# Redesigning a nanobody against an ABC-type transport auxiliary lipoprotein

The target is an ABC-type transport auxiliary lipoprotein component domain-containing protein from Alphaproteobacteria.

Target sequence: MLRSKMMTVLALILAGGLLAGCKTGTTPPPPQIFATDAYQPLNLNARRLEIIDNWQMPVADPYIGYRVSPLPSNILADWASHVLRPAGGSGEIIFDMKRVAVTMTDLPNKVGIDGLLTDQQSRKITAEIKVKIMWLQPVGGTQASADLSASHSITIRESATANEVNKVVNEAMKGALIRLDSQTRKELAKIDRIILR

Starting nanobody, numbered sequentially along the chain: QVQLVESGGGLVQAGDSLRLSCAASGRDFNAQIMGWFRQAPGKERERVASIFWVDGSTDYADSVKGRFTISRDNAKRTLYLQMNTLKPEDTAVYYCAALDEDDDLYWGQGTQVTVSS

The two are predicted to dock like this:
């Protein structure tokens, strides 16, 4: 489990210069909500990264990912593109997005849980990420793989507006990504020679 | 290992103010809703005030509205209860409580508030 350390690293080193805002007004810039400046890249022993989106996004309750911006799958793919950096070698990294779910559910109507703490009905927004990272070589095939999962939940009042829900979804995705990033660095460090120096 | 530790209780006179603090310790703690409860001798525990951590929205018991203010400091991971215009009826052990992201409920050990007339 990711320890809840304060992310105090303002990774402004990645200027994002191609996206940096000389623009004004009329054409919206690309979304920047999870710009990768907060995450250090890993230089991987691979010549390319392939991102596969195998999450079929549901459009029914309790799933709400289809109606928030940016899409959760785009957020995860953007993180992977920045962090899993091919830095040479003959191999390939496959980043398989198995699940990128965002749900909103009413907390159980249990006497003694949310009813004890508040008179308002509470809802739980959960971001859940499941991925598989594979490291392949032209000779010998799959050298390693890791299955990673991370989730983060935030409790919100039922009366929250659509804008408030969208903001909380982005915070839940941010929390899940922080945990995923920590797990990814930990698990990849166990794999001999996948990380270049 | 989440622990909630209350402080700031004591003996005061009617009309005085007190400020209770509840510090959360433990690196895994991610509060979703926090609140203050109180229990007077011979009475059932009652909710005093609560706050949603994400947006700071609050609820108060009718008996304390306008006199008590719940607040939080995210950076210090601390919950506060400002109690103004205290009455002898406010005499109780005050407990901090928190619901985390896994819906687990945590309680502090309590701090005594005594209001003499």
């Amino acid at each position: 489990m990711l320890r809840s350390k304060m992310m105090t690293v303002l990774a402004l080193i990645l200027a994002g210069g191609l996206l940096a805002g000389c623009k004004t007004g009329t054409t919206p810039p690309p979304p920047q909500i999870f710009a990768t400046d907060a995450y250090q890249p890993l230089n991987l022993n691979a010549r390319r990264l392939e991102i596969i989106d195998n999450w079929q996004m549901p459009v029914a309750d309790p799933y709400i990912g289809y109606r928030v911006s940016p899409l959760p799958s785009n957020i995860l793919a953007d993180w992977a593109s920045h962090v899993l950096r091919p830095a040479g070698g003959s191999g390939e990294i496959i980043f398989d997005m198995k699940r990128v779910a965002v749900t909103m559910t009413d907390l159980p109507n249990k006497v003694g849980i949310d009813g004890l703490l508040t008179d308002q009905q509470s809802r739980k927004i959960t971001a859940e990420i499941k991925v598989k990272i594979m490291w392949l070589q032209p000779v010998g095939g799959t050298q390693a793989s890791a299955d990673l999962s991370a989730s983060h939940s935030i409790t919100i009042r039922e009366s929250a507006t659509a804008n408030e829900v969208n903001k909380v979804v982005n915070e839940a995705m941010k929390g899940a990504l922080i945990r995923l990033d920590s797990q990814t660095r930990k698990e990849l460090a166990k794999i001999d020679r996948i990380i270049l120096r | 290992q989440v622990q909630l530790v209350e402080s700031g209780g004591g003996l005061v006179q009617a009309g005085d103010s007190l400020r209770l603090s509840c510090a959360a310790s433990g690196r895994d703690f991610n509060a979703q809703i926090m609140g203050w409860f109180r229990q007077a001798p011979g009475k059932e525990r009652e909710r005093v005030a609560s706050i949603f951590w994400v947006d700071g929205s609050t609820d108060y018991a009718d008996s304390v509205k306008g006199r008590f203010t719940i607040s939080r400091d995210n950076a210090k991971r601390t919950l506060y209860l400002q109690m103004n215009t205290l009455k002898p009826e406010d005499t109780a052990v005050y407990y901090c409580a928190a619901l985390d992201e896994d819906d687990d409920l945590y309680w502090g050990q309590g701090t005594q508030v005594t209001v003499s007339s």

All structures here are computed, so every effect on binding is a prediction rather than a measurement.

## Round 1: I33L

The predicted outcome of I33L is a large loss of binding. In the parent sequence, the best design so far, I33 of CDR1 rests against target L117 and T155. With leucine, the nanobody has no reliable modelled position. Both side chains are hydrophobic and equal in size, so the branching pattern may be what matters.

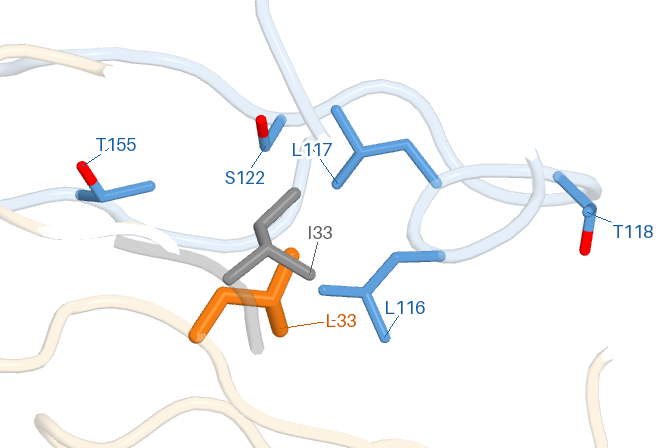
I33L near target L117 and T155, with the old side chain gray, the new one orange and target residues blue. Dashes in these pictures mark polar contacts in a single prediction; the text counts only contacts that most of the models share.

## Round 2: N30Q, I33L, F52L and E101Y

Against the parent sequence, this variant is predicted to bind far more weakly. Binder N30 only grazes target H152, but F52 lies against the T155–R157 strand, and E101 makes hydrogen bonds to H152 and the S153 backbone plus a salt bridge to R179. Tyrosine cannot supply that charge. The variant cannot be placed with confidence, and since I33L alone has the same effect, the cost of the others is unknown.

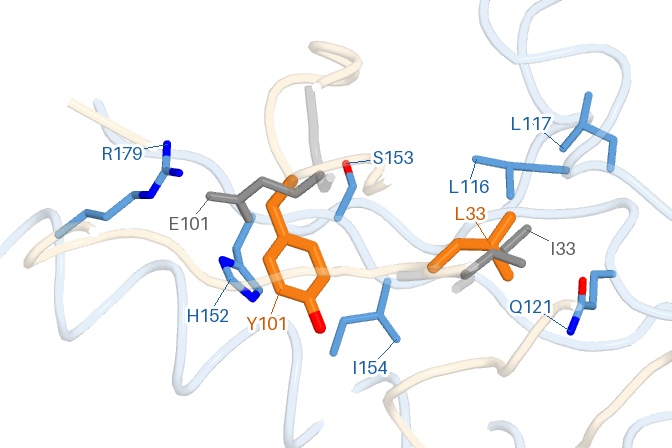
E101Y and I33L with target L117, H152, S153 and R179.

## Round 3: I33T, D55V, A97G and D103T

This set is predicted to bind more loosely than the parent sequence. Binder D55 and D103 give up the charges that pair with target R157 and K124, respectively. Near target L117, I33T introduces a polar group and A97G removes a lightly touching methyl. No dependable pose emerges, and any of these changes could contribute.

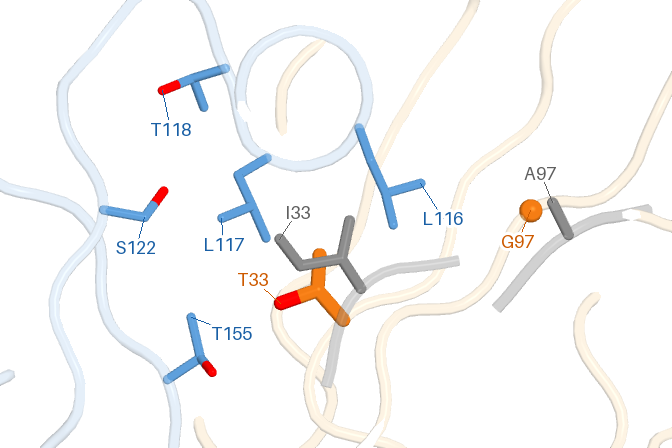
I33T and A97G near target L116, L117 and T155.

## Round 4: D28E

If D28E is made, binding is expected to be comparable. This CDR1 position has no lasting contact with the target as either aspartate or the longer glutamate, and its charge is preserved. The parent sequence keeps D28.

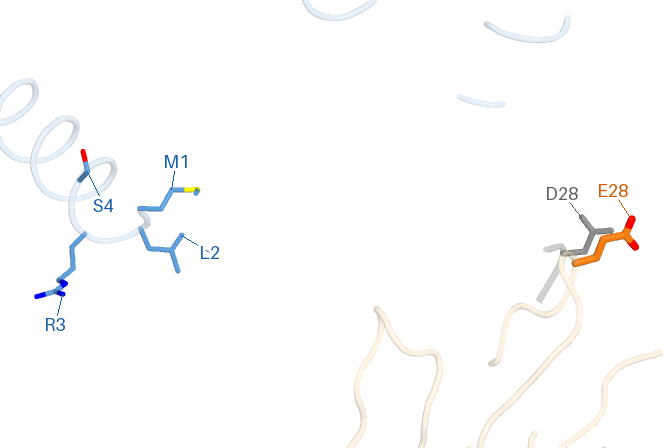
D28E with target M1, L2, R3 and S4.

## Round 5: Q32H and L99M

Together, Q32H and L99M sharply reduce predicted affinity. Binder Q32 hydrogen-bonds to both the backbone and side chain of target T155, while L99 in CDR3 leans on target I113. The variant has no trustworthy pose. A rigid histidine ring may fail to reproduce glutamine's bonding geometry, or flexible methionine may fit less snugly, but the pair cannot be separated.

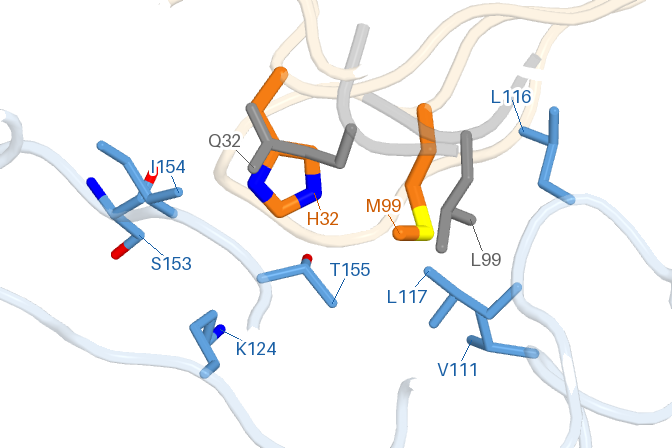
Q32H and L99M near target L116, L117, I154 and T155.

## Round 6: S57T

For S57T, the computed outcome is essentially no change in binding. In CDR2, threonine keeps serine's contact with target R157 and adds a hydrogen bond to it, while binder V54 gains contact with target I156. These additions bring no clear benefit, so the starting design remains the parent sequence.

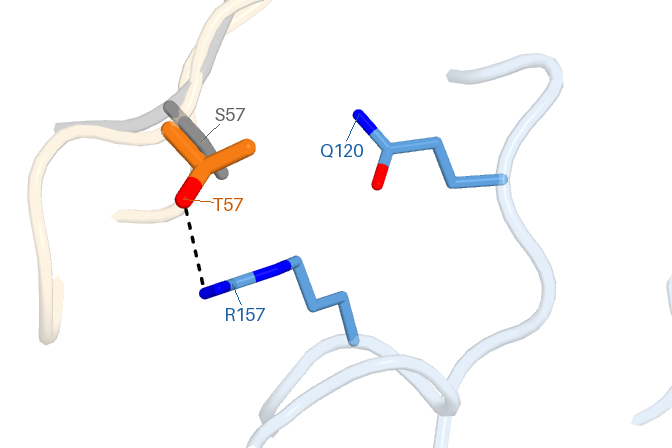
S57T beside target Q120 and R157.

## Round 7: R27T and V54Y

Compared with the parent sequence, the R27T and V54Y variant is predicted to bind tighter. Position 27 makes no steady contact either way. In CDR2, V54 touches only target I154, whereas tyrosine also reaches I156 and V168, plausibly covering more of the hydrophobic surface between strand and helix.

Target R157 also changes partners, trading its salt bridge with binder D55 for one with D59 and hydrogen-bonding to S57. Both substitutions are carried forward.

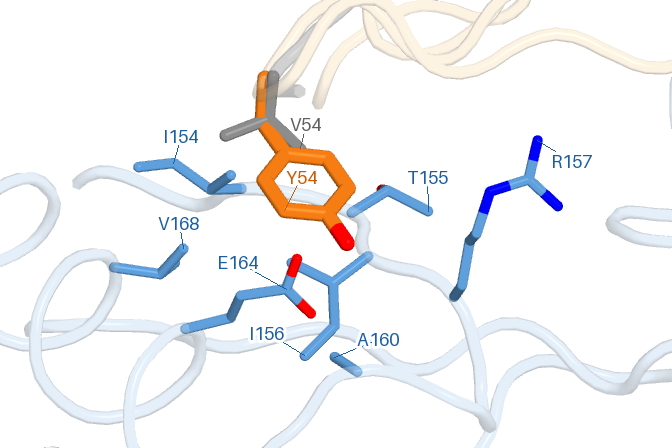
V54Y with target I154, I156, R157 and V168.

## Round 8: Y54I and E101D

Y54I with E101D comes out far looser than the parent sequence in the prediction. Isoleucine holds on to target I154 but loses I156 and V168. Aspartate keeps its backbone hydrogen bond to target K124 but loses H152, S153 and the R179 salt bridge. Binder D59 also parts from target R157 and sits near the like-charged D119. Both new side chains appear short of reach, and neither is kept.

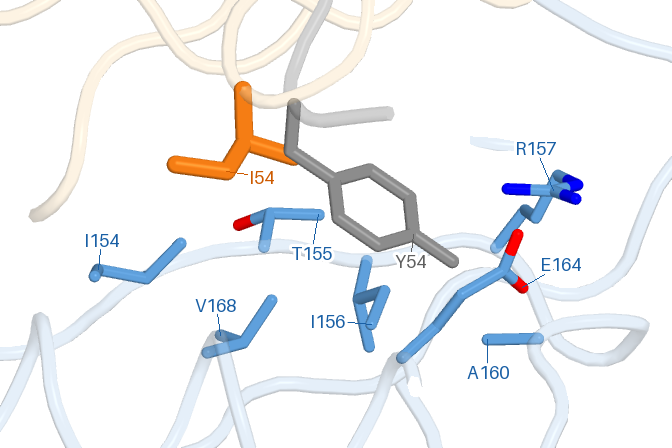
Y54I with target I154, I156 and V168.

## Round 9: F52W

With F52W, binding is expected to be better. In the current parent sequence, this CDR2 phenylalanine covers target T155, I156 and R157. Tryptophan retains these and extends to T118 and S122, while its binder neighbours W53 and Y54 settle against target I154 and R157, respectively. The broader ring probably fills this surface more completely. W52 joins the parent sequence.

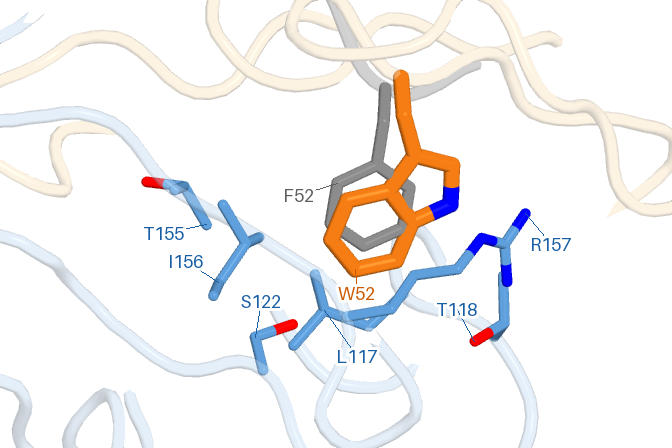
F52W with target T118, S122, T155, I156 and R157.

## Round 10: N30L and D59S

The N30L and D59S substitutions reduce predicted affinity. Position 30 only brushes the target before and after. At binder position 59, a salt bridge to target R157 gives way to a serine hydrogen bond with target D119. Losing the charge pair is the likelier cause, though it is not tested alone, and both substitutions are dropped.

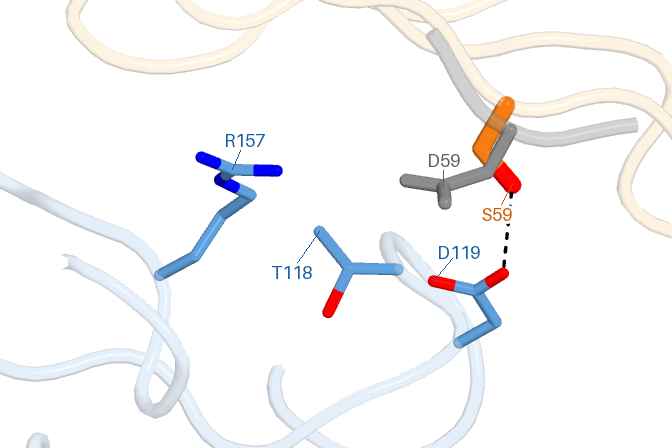
D59S near target T118, D119 and R157.

## Round 11: S50V

The modelled result of S50V is no real change in binding. In CDR2, serine skims target T118 and valine skims L117. Binder W107 gains contact with target L116, but W52, W53 and Y54 lose their contacts with T155, I154 and A160, respectively. These shifts may offset each other, and S50 stays.

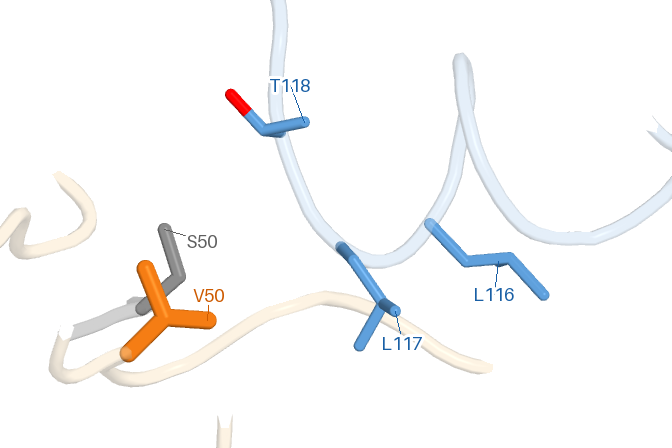
S50V beside target L116, L117 and T118.

## Round 12: Q32L and E101D

Set beside the parent sequence, the Q32L and E101D variant is predicted to bind much more weakly. Leucine still touches target T155, but its side chain cannot hydrogen-bond to the backbone there. Aspartate again lacks the salt bridge to target R179. The nanobody shifts, and its W52 loses target I156 and R157. Both rejected E101D variants suggest that glutamate's length matters, although each carries a second substitution.

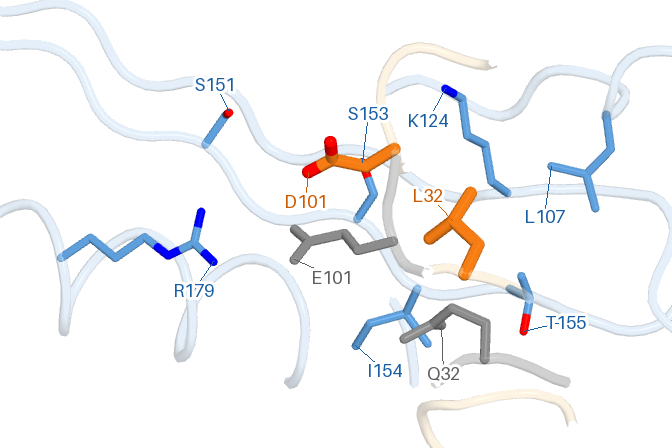
Q32L and E101D with target K124, S153, T155 and R179.

## Round 13: N30S, L99F, D104K and L105V

The prediction for this set is tighter binding than the parent sequence. In CDR3, L99 touches only target I113, while phenylalanine spans L107, I113 and T155. Binder V105 keeps target I113 but gives up G112, S30 remains marginal, and K104 makes no lasting contact. Target L117 now meets binder W52 instead of R47.

The wider hydrophobic footprint of F99 is an appealing explanation, but no variant isolates it. All four substitutions are carried forward.

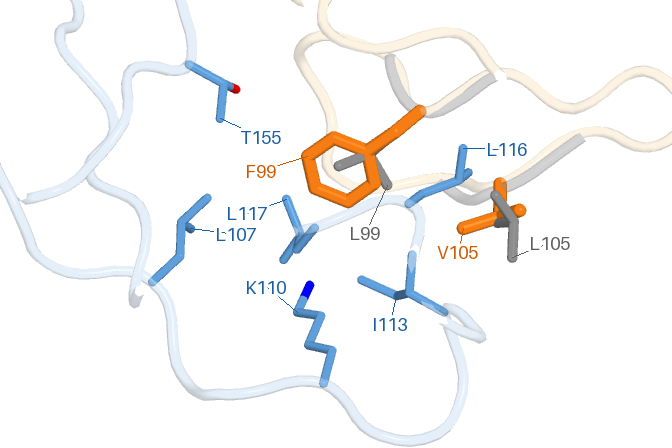
L99F and L105V near target L107, I113 and T155, with the old binder laid onto the new pose.

## Round 14: Y54F and S57G

If Y54F and S57G are made, binding is expected to be far poorer. Each removes a hydroxyl, and target R157 loses both the Y54 hydrogen bond to its backbone and the S57 bond to its side chain. Phenylalanine keeps target V168 but moves toward I154 and E171, while the R157 salt bridge passes from binder D59 back to D55. The hydroxyls may help hold CDR2 in place, and the parent sequence retains both.

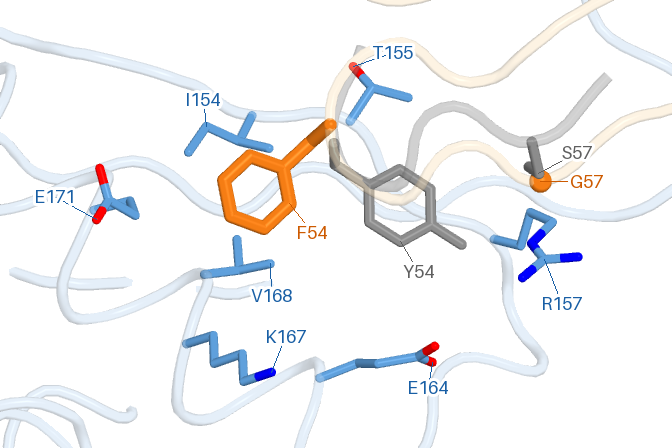
Y54F and S57G with target I154, R157, V168 and E171.

## Round 15: D55S

The D55S substitution greatly reduces predicted affinity. Binder D55 sits close to target E164, so removing its negative charge might seem to relieve a repulsion. Yet the serine variant finds no convincing pose. The contacts do not explain this result, and D55 stays.

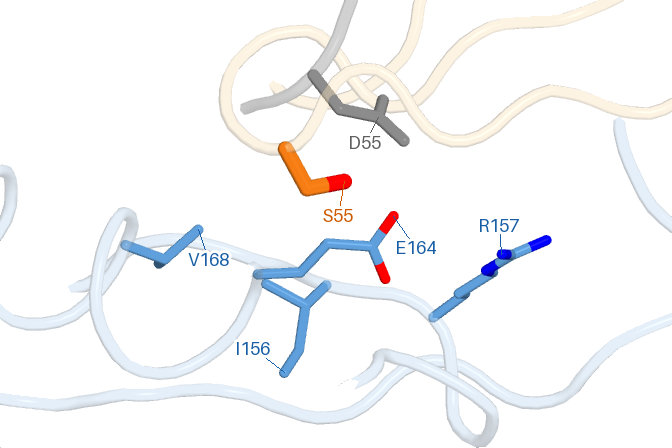
D55S near target R157, E164 and V168.

## Round 16: T27R

The predicted outcome of T27R is about the same binding, so T27 is kept. Neither residue steadily touches the target, although the pose shifts and target L117 meets binder F99 in place of W52. Because restoring arginine makes little difference, V54Y probably accounts for the gain in round 7.

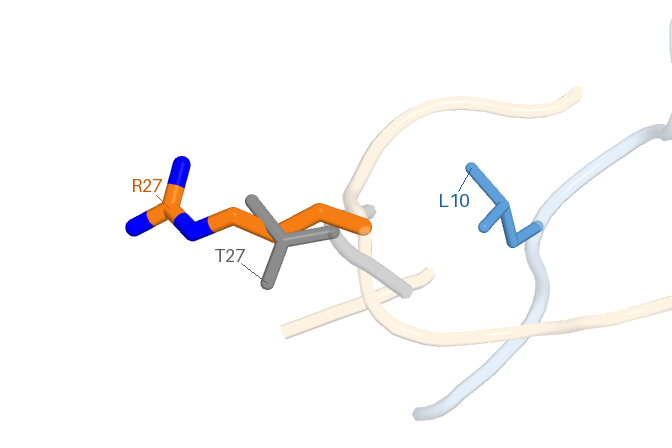
T27R with target L10, with the old binder laid onto the new pose.

## The final design

The best design is the one from round 13, carrying R27T, N30S, F52W, V54Y, L99F, D104K and L105V. It is predicted to bind far better than the start, and its interface is modelled with confidence.

Final sequence: QVQLVESGGGLVQAGDSLRLSCAASGTDFSAQIMGWFRQAPGKERERVASIWWYDGSTDYADSVKGRFTISRDNAKRTLYLQMNTLKPEDTAVYYCAAFDEDDKVYWGQGTQVTVSS

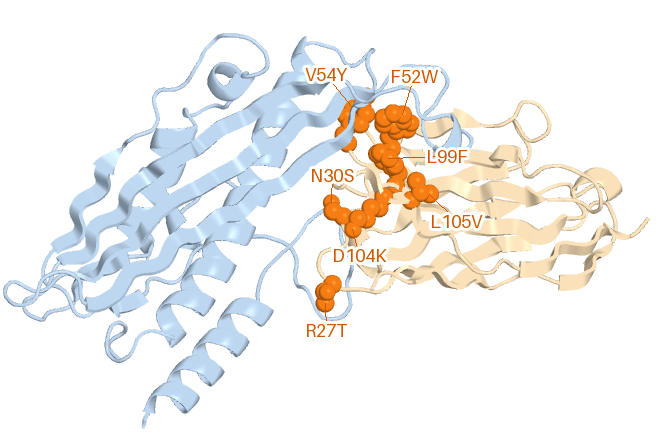
The final complex, with the target pale blue, the binder pale orange and side chains that differ from the start as orange spheres.

## What this target wants from a binder

The predictions favor large aromatic side chains around the target's I154–R157 strand. Binder W52 has the most direct support. Y54 reaches target I156 and V168 while bonding to the R157 backbone, and F99, tested only in combination, connects target T155 with L107 and I113. Binder I33, F37, A97 and V105 provide hydrophobic cover for the target's I113–L117 stretch.

Around this core, the predictions favor polar groups with suitable reach: glutamine at 32 for the target's T155 backbone, glutamate at 101 for H152, S153 and R179, and aspartate at 103 for K124. Target R157 is served by a small hydroxyl-bearing residue at 57 and aspartate at 59.

Binder positions 27, 28 and 50 tolerate the substitutions tried. The clearest changes to avoid are I33L and D55S, each predicted to be very costly alone. Combinations that shorten E101, replace Q32 or D59, or strip the hydroxyls from Y54 and S57 also lower predicted affinity, so even conservative-looking swaps deserve caution there.